Minibinder variants against a Pasteurella multocida AAA family ATPase

An exposed methionine, on a loop just beyond one of the target's strands, marked one edge of this largely hydrophobic site. The target was an AAA family ATPase from Pasteurella multocida, possibly a single domain of it. The starting binder, 71 residues long, paired two strands with the target's strands and laid a helix across them. All structures and binding outcomes here were computed predictions, with no measured affinities behind them.

Target sequence: MTNIESLLSKILQKEIRIDLNYRGHGSSRIKIIDANTNETYIPSLDNLSAGQSTLLSIFGTIIQYSDNYDINKSIQLDLIEGIVVIDEIDLHLHIELQYNVLPELIKLFPKVQFIITTHSPFFVSGLFNTFNNTDVLLINMPSGNVLSDIYNFDEFKNAYNLL

Starting binder: RRLSGMRRLRIRRRRRAGELDDDNPPPVVLYFPMPPDMSEEEKEEFRQEAIELAKAEYEELRREAAEEARQ

Backbone model:
């Protein structure tokens, strides 16, 4: 399974393969196939939702940056190391992508340290649900105060009160 | 001290004019998986290094956003 197939499988919440048909048509002719049925699942990358395309762009940049470090080798996702800083990761993303998909995408990079800004209680909740709480830390800014639990996160309290 | 020597990639989301809100800055979430076989002392040192790095990156992001807004 290629790195891009792994990434797309998590974005789509379905095991997929891609048809690497690049003959004269550019990347918009990449077809997505259901790995279990071998039937076309999505006819072209152009058919991804705006949110799905955004996630492919964000996390695809990590893969591309890693590959450009050694142009003769593609590094497996679980071996990529580094620090990735993402400003406002949740911007213009549907809540389903924030809670269910984003944490799984981050999980693909277990050797990468992520520094992320967000106002989203849904993304933060998804992270704490996905990872060991010793690996995730919430810092209020600009004070730099570490929050002792997610229930003290103002955006989480506001979202809870709206229910 | 390993965090200070690691490669960094900054990914900024495109913002519309006026979306930057200095009165309500976003908090920072850190995902920093611990290397295996660290002592409790080493884990704490790693955690503090990660917090300081996050603060530094946050300030850089805010400075860059403010400069971009002036253009």
């Amino acid at each position: 399974m290629t790195n891009i197939e792994s990434l797309l499988s998590k974005i789509l919440q379905k095991e997929i393969r891609i048809d690497l048909n690049y003959r004269g048509h550019g990347s918009s002719r990449i077809k997505i196939i259901d790995a279990n049925t071998n039937e076309t699942y999505i006819p072209s990358l152009d058919n991804l939702s705006a949110g799905q395309s955004t996630l492919l762009s964000i996390f695809g940049t990590i893969i591309q940056y890693s590959d450009n470090y050694d142009i003769n080798k593609s590094i497996q996702l679980d071996l990529i190391e580094g620090i990735v800083v993402i400003d406002e990761i949740d911007l213009h993303l549907h809540i389903e992508l924030q809670y269910n998909v984003l944490p799984e995408l981050i999980k693909l990079f277990p050797k990468v340290q992520f520094i992320i800004t967000t106002h989203s209680p849904f993304f933060v909740s998804g992270l704490f649900n996905t990872f060991n709480n010793t690996d995730v830390l919430l810092i209020n800014m600009p004070s730099g105060n570490v929050l002792s639990d997610i229930y003290n996160f103002d955006e989480f309290k506001n979202a809870y009160n709206l229910l | 001290r390993r965090l200070s020597g690691m490669r960094r990639l900054r990914i900024r989301r495109r913002r519309r004019a006026g979306e930057l809100d200095d009165d309500n800055p976003p908090p920072v979430v850190l995902y920093f998986p611990m290397p295996p076989d660290m002592s409790e002392e080493e884990k704490e040192e790693f955690r503090q290094e990660a917090i300081e790095l996050a603060k530094a990156e946050y300030e850089e992001l805010r400075r860059e956003a403010a400069e971009e807004a002036r253009q």

Each variant was made from, and compared with, the reference, meaning the best design up to that point. Replacements are always in the binder, and residues with three-letter names are the target's unless marked as the binder's.

Y58W, in the binder's helix, was predicted to be beneficial. Tyrosine had rested on Met141, and tryptophan reached Pro142 as well, so the broader ring probably covered this nonpolar loop better. Binder Arg16 also gained a hydrogen bond to His92. This variant became the reference.

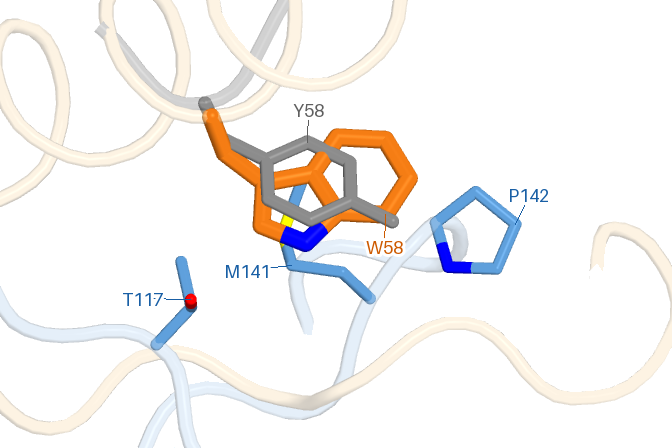
Y58W beside Thr117, Met141 and Pro142, with the old side chain gray, the new one orange and target residues blue. Throughout, dashed lines are the polar contacts of just the one model drawn; some don't hold up in repeat predictions, and the text doesn't count them.

F32L, just after the binder's second strand, was predicted to be advantageous. Leucine kept the backbone hydrogen bond to Asp135 but traded packing on Asp135 and Leu137 for Gln113. Binder Val29 gained contact with Ile116, so the smaller side chain may have let the strand settle. F32L was carried forward.

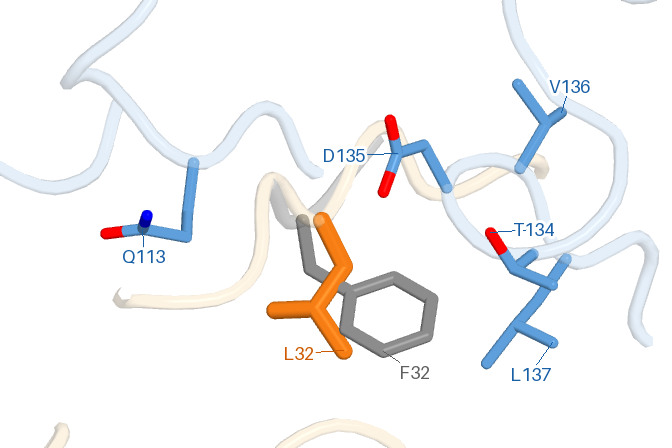
F32L with Gln113, Asp135, Val136 and Leu137.

Together, Y31F and L32M were predicted to be deleterious. At the end of the second strand, phenylalanine preserved tyrosine's contacts with Ile106, Phe114, Phe131 and Asp135. Methionine lost leucine's packing on Gln113, and binder Val29 left Ile116 and Phe123. Neither replacement could be blamed alone.

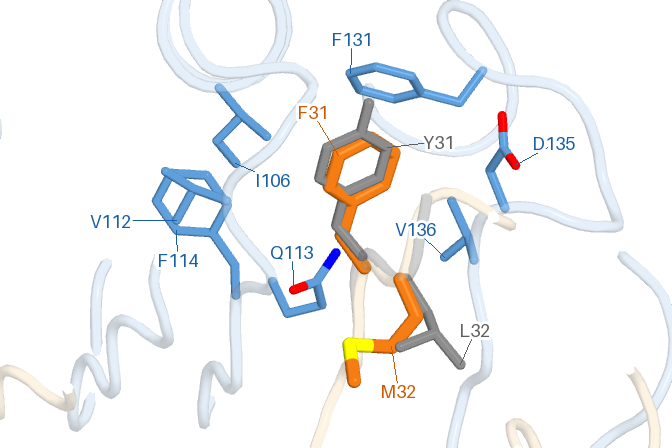
Y31F and L32M among Ile106, Gln113, Phe114, Phe131 and Asp135.

The pair R15E and V28E was predicted to be severely damaging. Binder Arg15, in the loop between the strands, had formed salt bridges with Asp87 and Glu88, whereas glutamate only grazed His92. In the second strand, position 28 left Met141 for Leu138, and its backbone partner switched from Ile139 to Thr118. Charge repulsion and altered strand pairing could both have contributed.

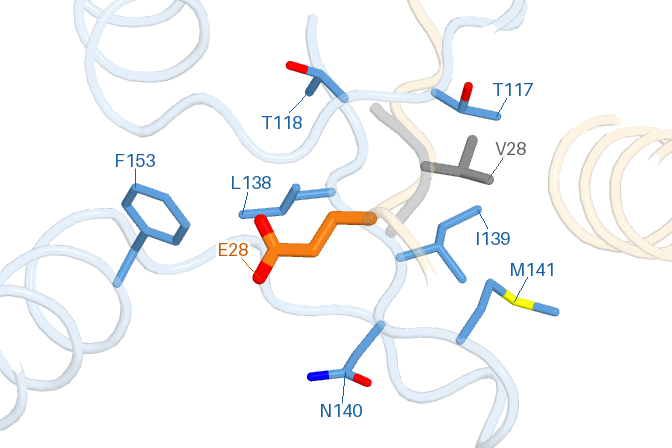
V28E near Thr118, Leu138, Ile139 and Met141.

L30A, in the second strand, was predicted to be damaging. Alanine retained the backbone bond to Leu137 but gave up leucine's packing against Ile115, Leu137 and Ile139, probably leaving a hydrophobic gap unfilled.

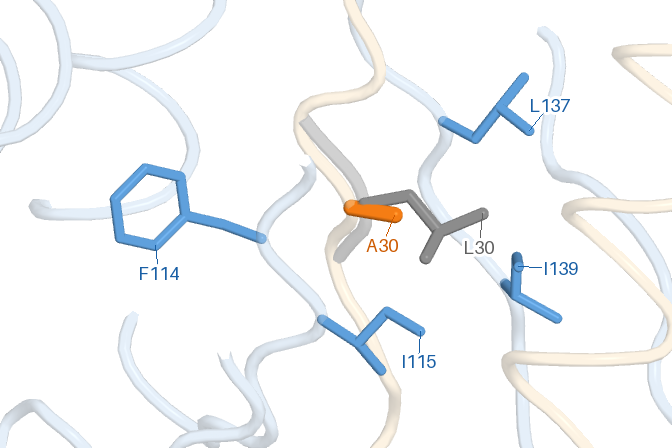
L30A facing Ile115, Leu137 and Ile139.

Combining R7L with P26L was predicted to be strongly deleterious. Just before the first strand, leucine stayed on Tyr65 but lost arginine's contact with Tyr69 and its hydrogen bond to the Tyr65 backbone. Just before the second, proline had fitted against Thr117, Thr118 and His119, while leucine met only His119. The two losses could not be weighed separately.

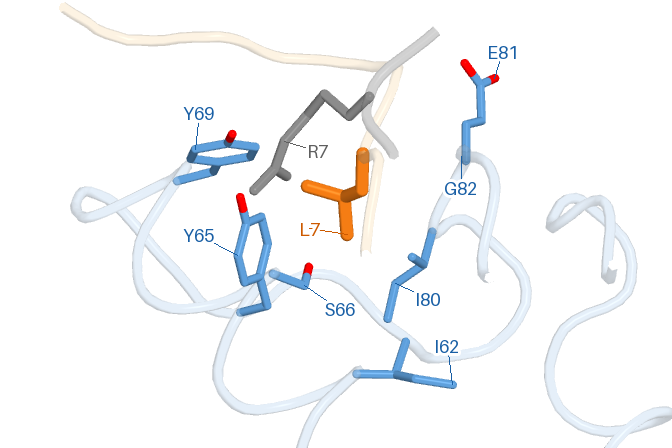
R7L alongside Tyr65, Tyr69 and Glu81.

P27E with P33A was predicted to be beneficial. At the start of the second strand, glutamate kept the Thr118 backbone bond and Phe153 contact and exchanged packing on Thr118 for Asn140, though it lay near the like charge of Asp154. In the loop after that strand, alanine touched Lys111 instead of Pro110, Val112 and Gln113, retaining a hydrogen bond to Gln113. The contacts gave no clear explanation, although removing prolines may have relaxed the backbone. Both replacements entered the reference.

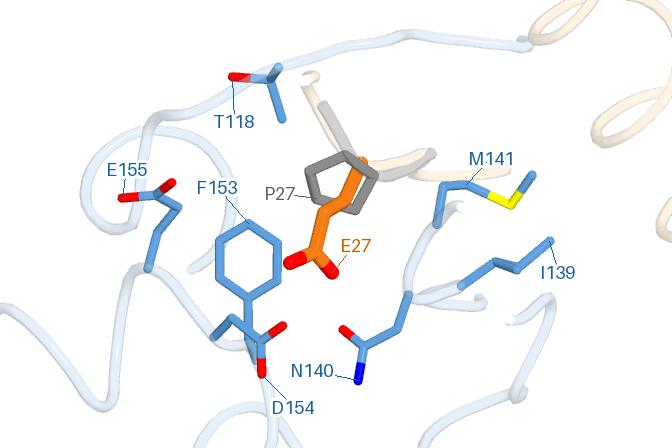
P27E with Thr118, Asn140, Phe153 and Asp154.

R7V plus W58R was predicted to be highly damaging. The binder could no longer be placed with confidence, so no new contacts could be read. The original side chains had covered Tyr65 and Tyr69 at one edge of the site and Met141 and Pro142 at another, and either loss might have mattered.

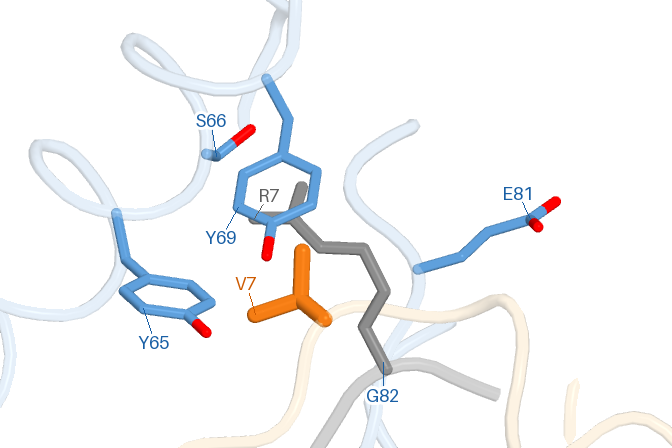
R7V near Tyr65, Tyr69 and Gly82.

The variant carrying E27L and Y31P was predicted to be deleterious. Leucine added packing on Leu138 and removed the charge near Asp154. Proline touched Ile106 and hydrogen-bonded to Gln113, but lost tyrosine's packing on Phe114, Phe131 and Asp135 and the backbone bond to Phe114. Since proline has no amide hydrogen, broken strand pairing was a plausible cause, though it was not isolated.

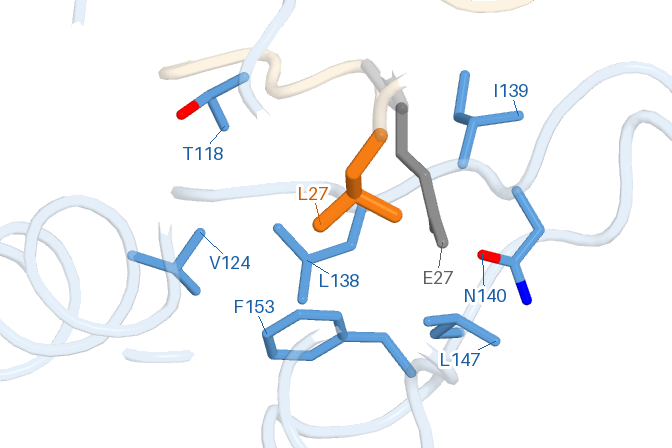
E27L beside Leu138, Asn140 and Phe153.

P25L and P26I, in the loop leading into the second strand, were jointly predicted to be very damaging. Position 25, previously only brushing His119, gained a hydrogen bond to it through the backbone. Isoleucine at 26, however, lost proline's contacts with Thr117 and Thr118, and binder Arg16 and Glu19 left His92. The prolines may have held this loop in shape.

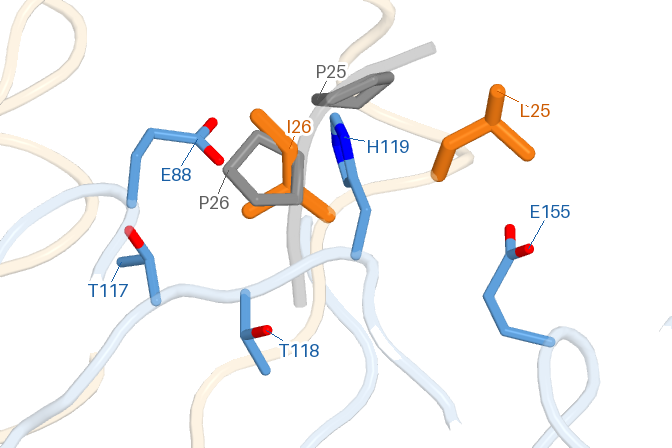
P25L and P26I next to Thr117, Thr118 and His119.

In the helix, A54M with K55L was predicted to be strongly deleterious. Alanine had touched only Ile115, and methionine extended to Ile139 and Met141. Leucine stayed on Met141 but lost lysine's packing and hydrogen bond at Gly144. Crowding beneath the helix, loss of that polar anchor, or both may have outweighed the added contact.

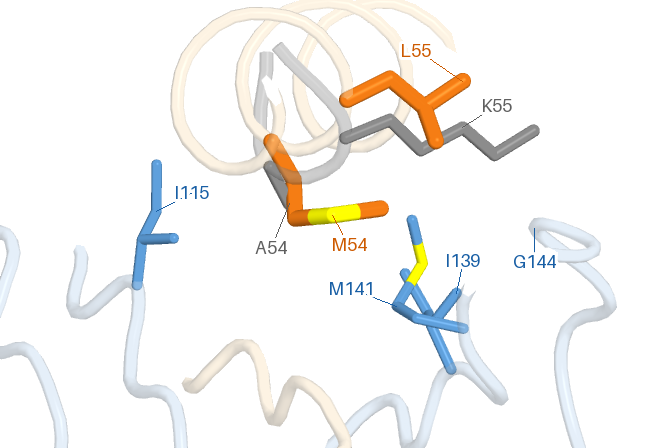
A54M and K55L with Ile115, Ile139, Met141 and Gly144.

F46N, also in the helix, was predicted to be damaging. Phenylalanine had lain against Gln113, whereas the smaller, polar asparagine made no lasting contact with the target. The ring may also have supported the binder's own fold.

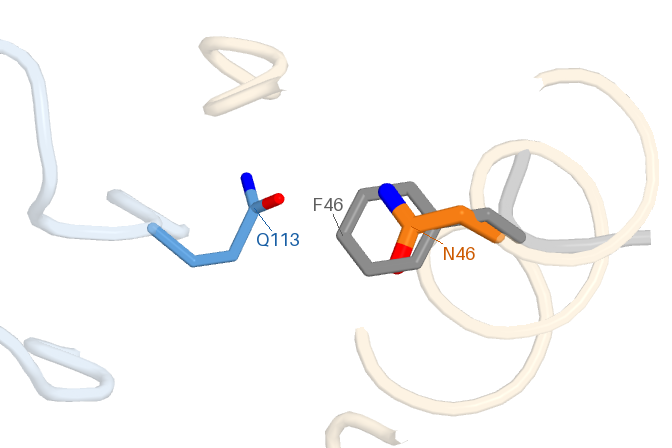
F46N opposite Gln113.

L30I was predicted to be tolerated, and the reference stayed unchanged. Isoleucine kept leucine's backbone bond and packing at Leu137 and also touched Ile139. Taken with L30A, this suggested that hydrophobic bulk mattered more here than exact branching.

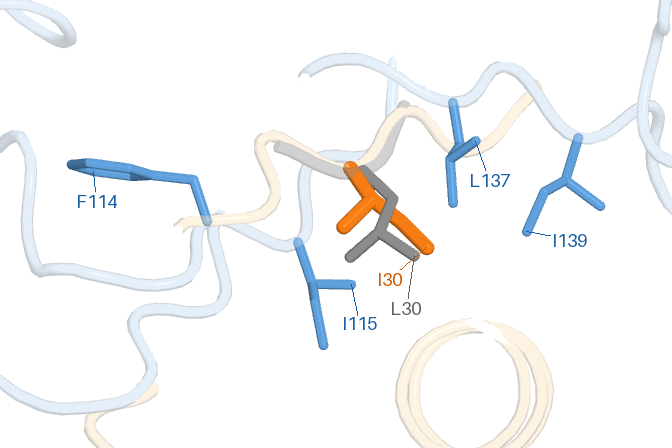
L30I facing Ile115, Leu137 and Ile139.

F46Y was predicted to be neutral and was not carried forward. Tyrosine exchanged packing on Gln113 for a hydrogen bond to it. Given the asparagine result, a large ring seemed to matter more than polarity.

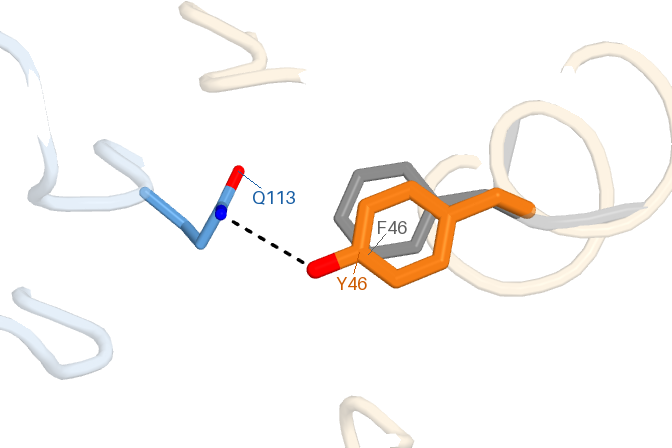
F46Y beside Gln113.

The helix replacement L53F was predicted to be deleterious. Both side chains lay against Ile83 and Ile115, so the contacts did not explain the outcome. A rigid ring may simply have fitted this space less well.

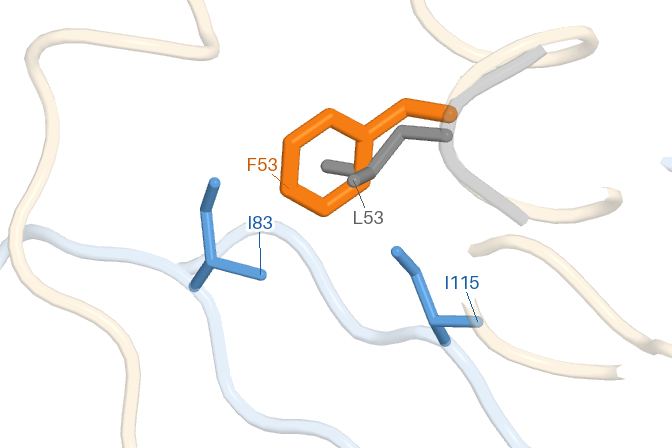
L53F against Ile83 and Ile115.

R7K was predicted to be tolerated, leaving the reference as it was. Lysine kept the Tyr65 contact and the backbone bond to Ile83 but no longer reached Tyr69. That contact therefore seemed dispensable, at least with a long, basic side chain in place.

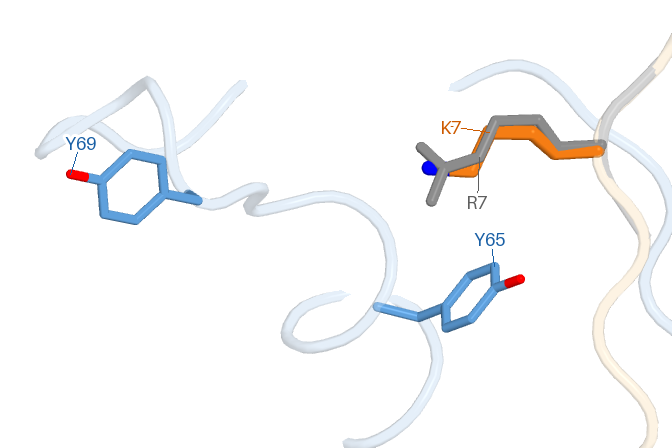
R7K with Tyr65 and Tyr69.

R7P combined with E27L was predicted to be damaging. Proline kept a backbone bond to Ile83 but left both tyrosines for Gly82. Leucine retained the Thr118 backbone bond and moved from Asn140 and Phe153 to Leu138 and Phe156. E27L was never tried alone, so its share of the loss remained unknown.

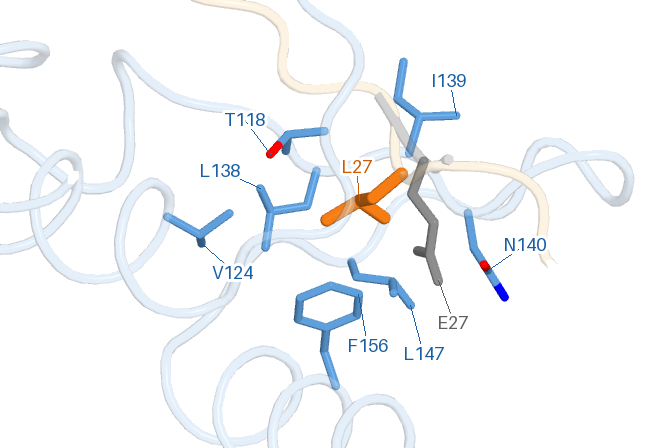
E27L near Thr118, Leu138, Asn140 and Phe156.

The best design overall carried P27E, F32L, P33A and Y58W. It had a confidently modelled interface and was predicted to be highly advantageous for binding relative to the start.

Final binder: RRLSGMRRLRIRRRRRAGELDDDNPPEVVLYLAMPPDMSEEEKEEFRQEAIELAKAEWEELRREAAEEARQ

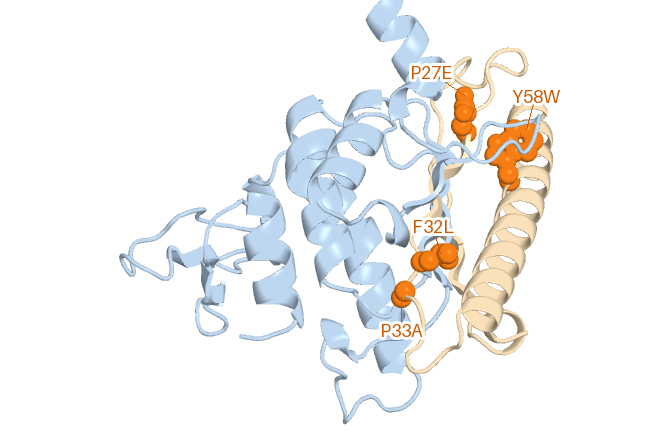
The final complex, with the target pale blue, the binder pale orange and the side chains differing from the start as orange spheres.

The predictions favored a binder that kept backbone pairing along both strands: positions 7, 9 and 11 with Ile83, Val85 and Asp87, and positions 27 to 32 with Thr118, Ile139, Ile116, Leu137, Phe114 and Asp135. Single replacements supported tryptophan at 58 over Met141 and Pro142, leucine rather than phenylalanine at 32 and 53, leucine or isoleucine at 30, an aromatic ring at 46 by Gln113, and arginine or lysine at 7 against Tyr65.

Less certainly, because they changed only in pairs, the predictions favored Glu27 with Ala33 in the binder, along with its original Arg15 facing the acidic Asp87 and Glu88, Pro25 and Pro26 near His119, Val28, Tyr31, Ala54, and Lys55 at Gly144. They argued against shrinking positions 30 or 46 and, more tentatively, against acidic residues at 15 and 28, proline at 7 or 31, and extra bulk beneath the helix.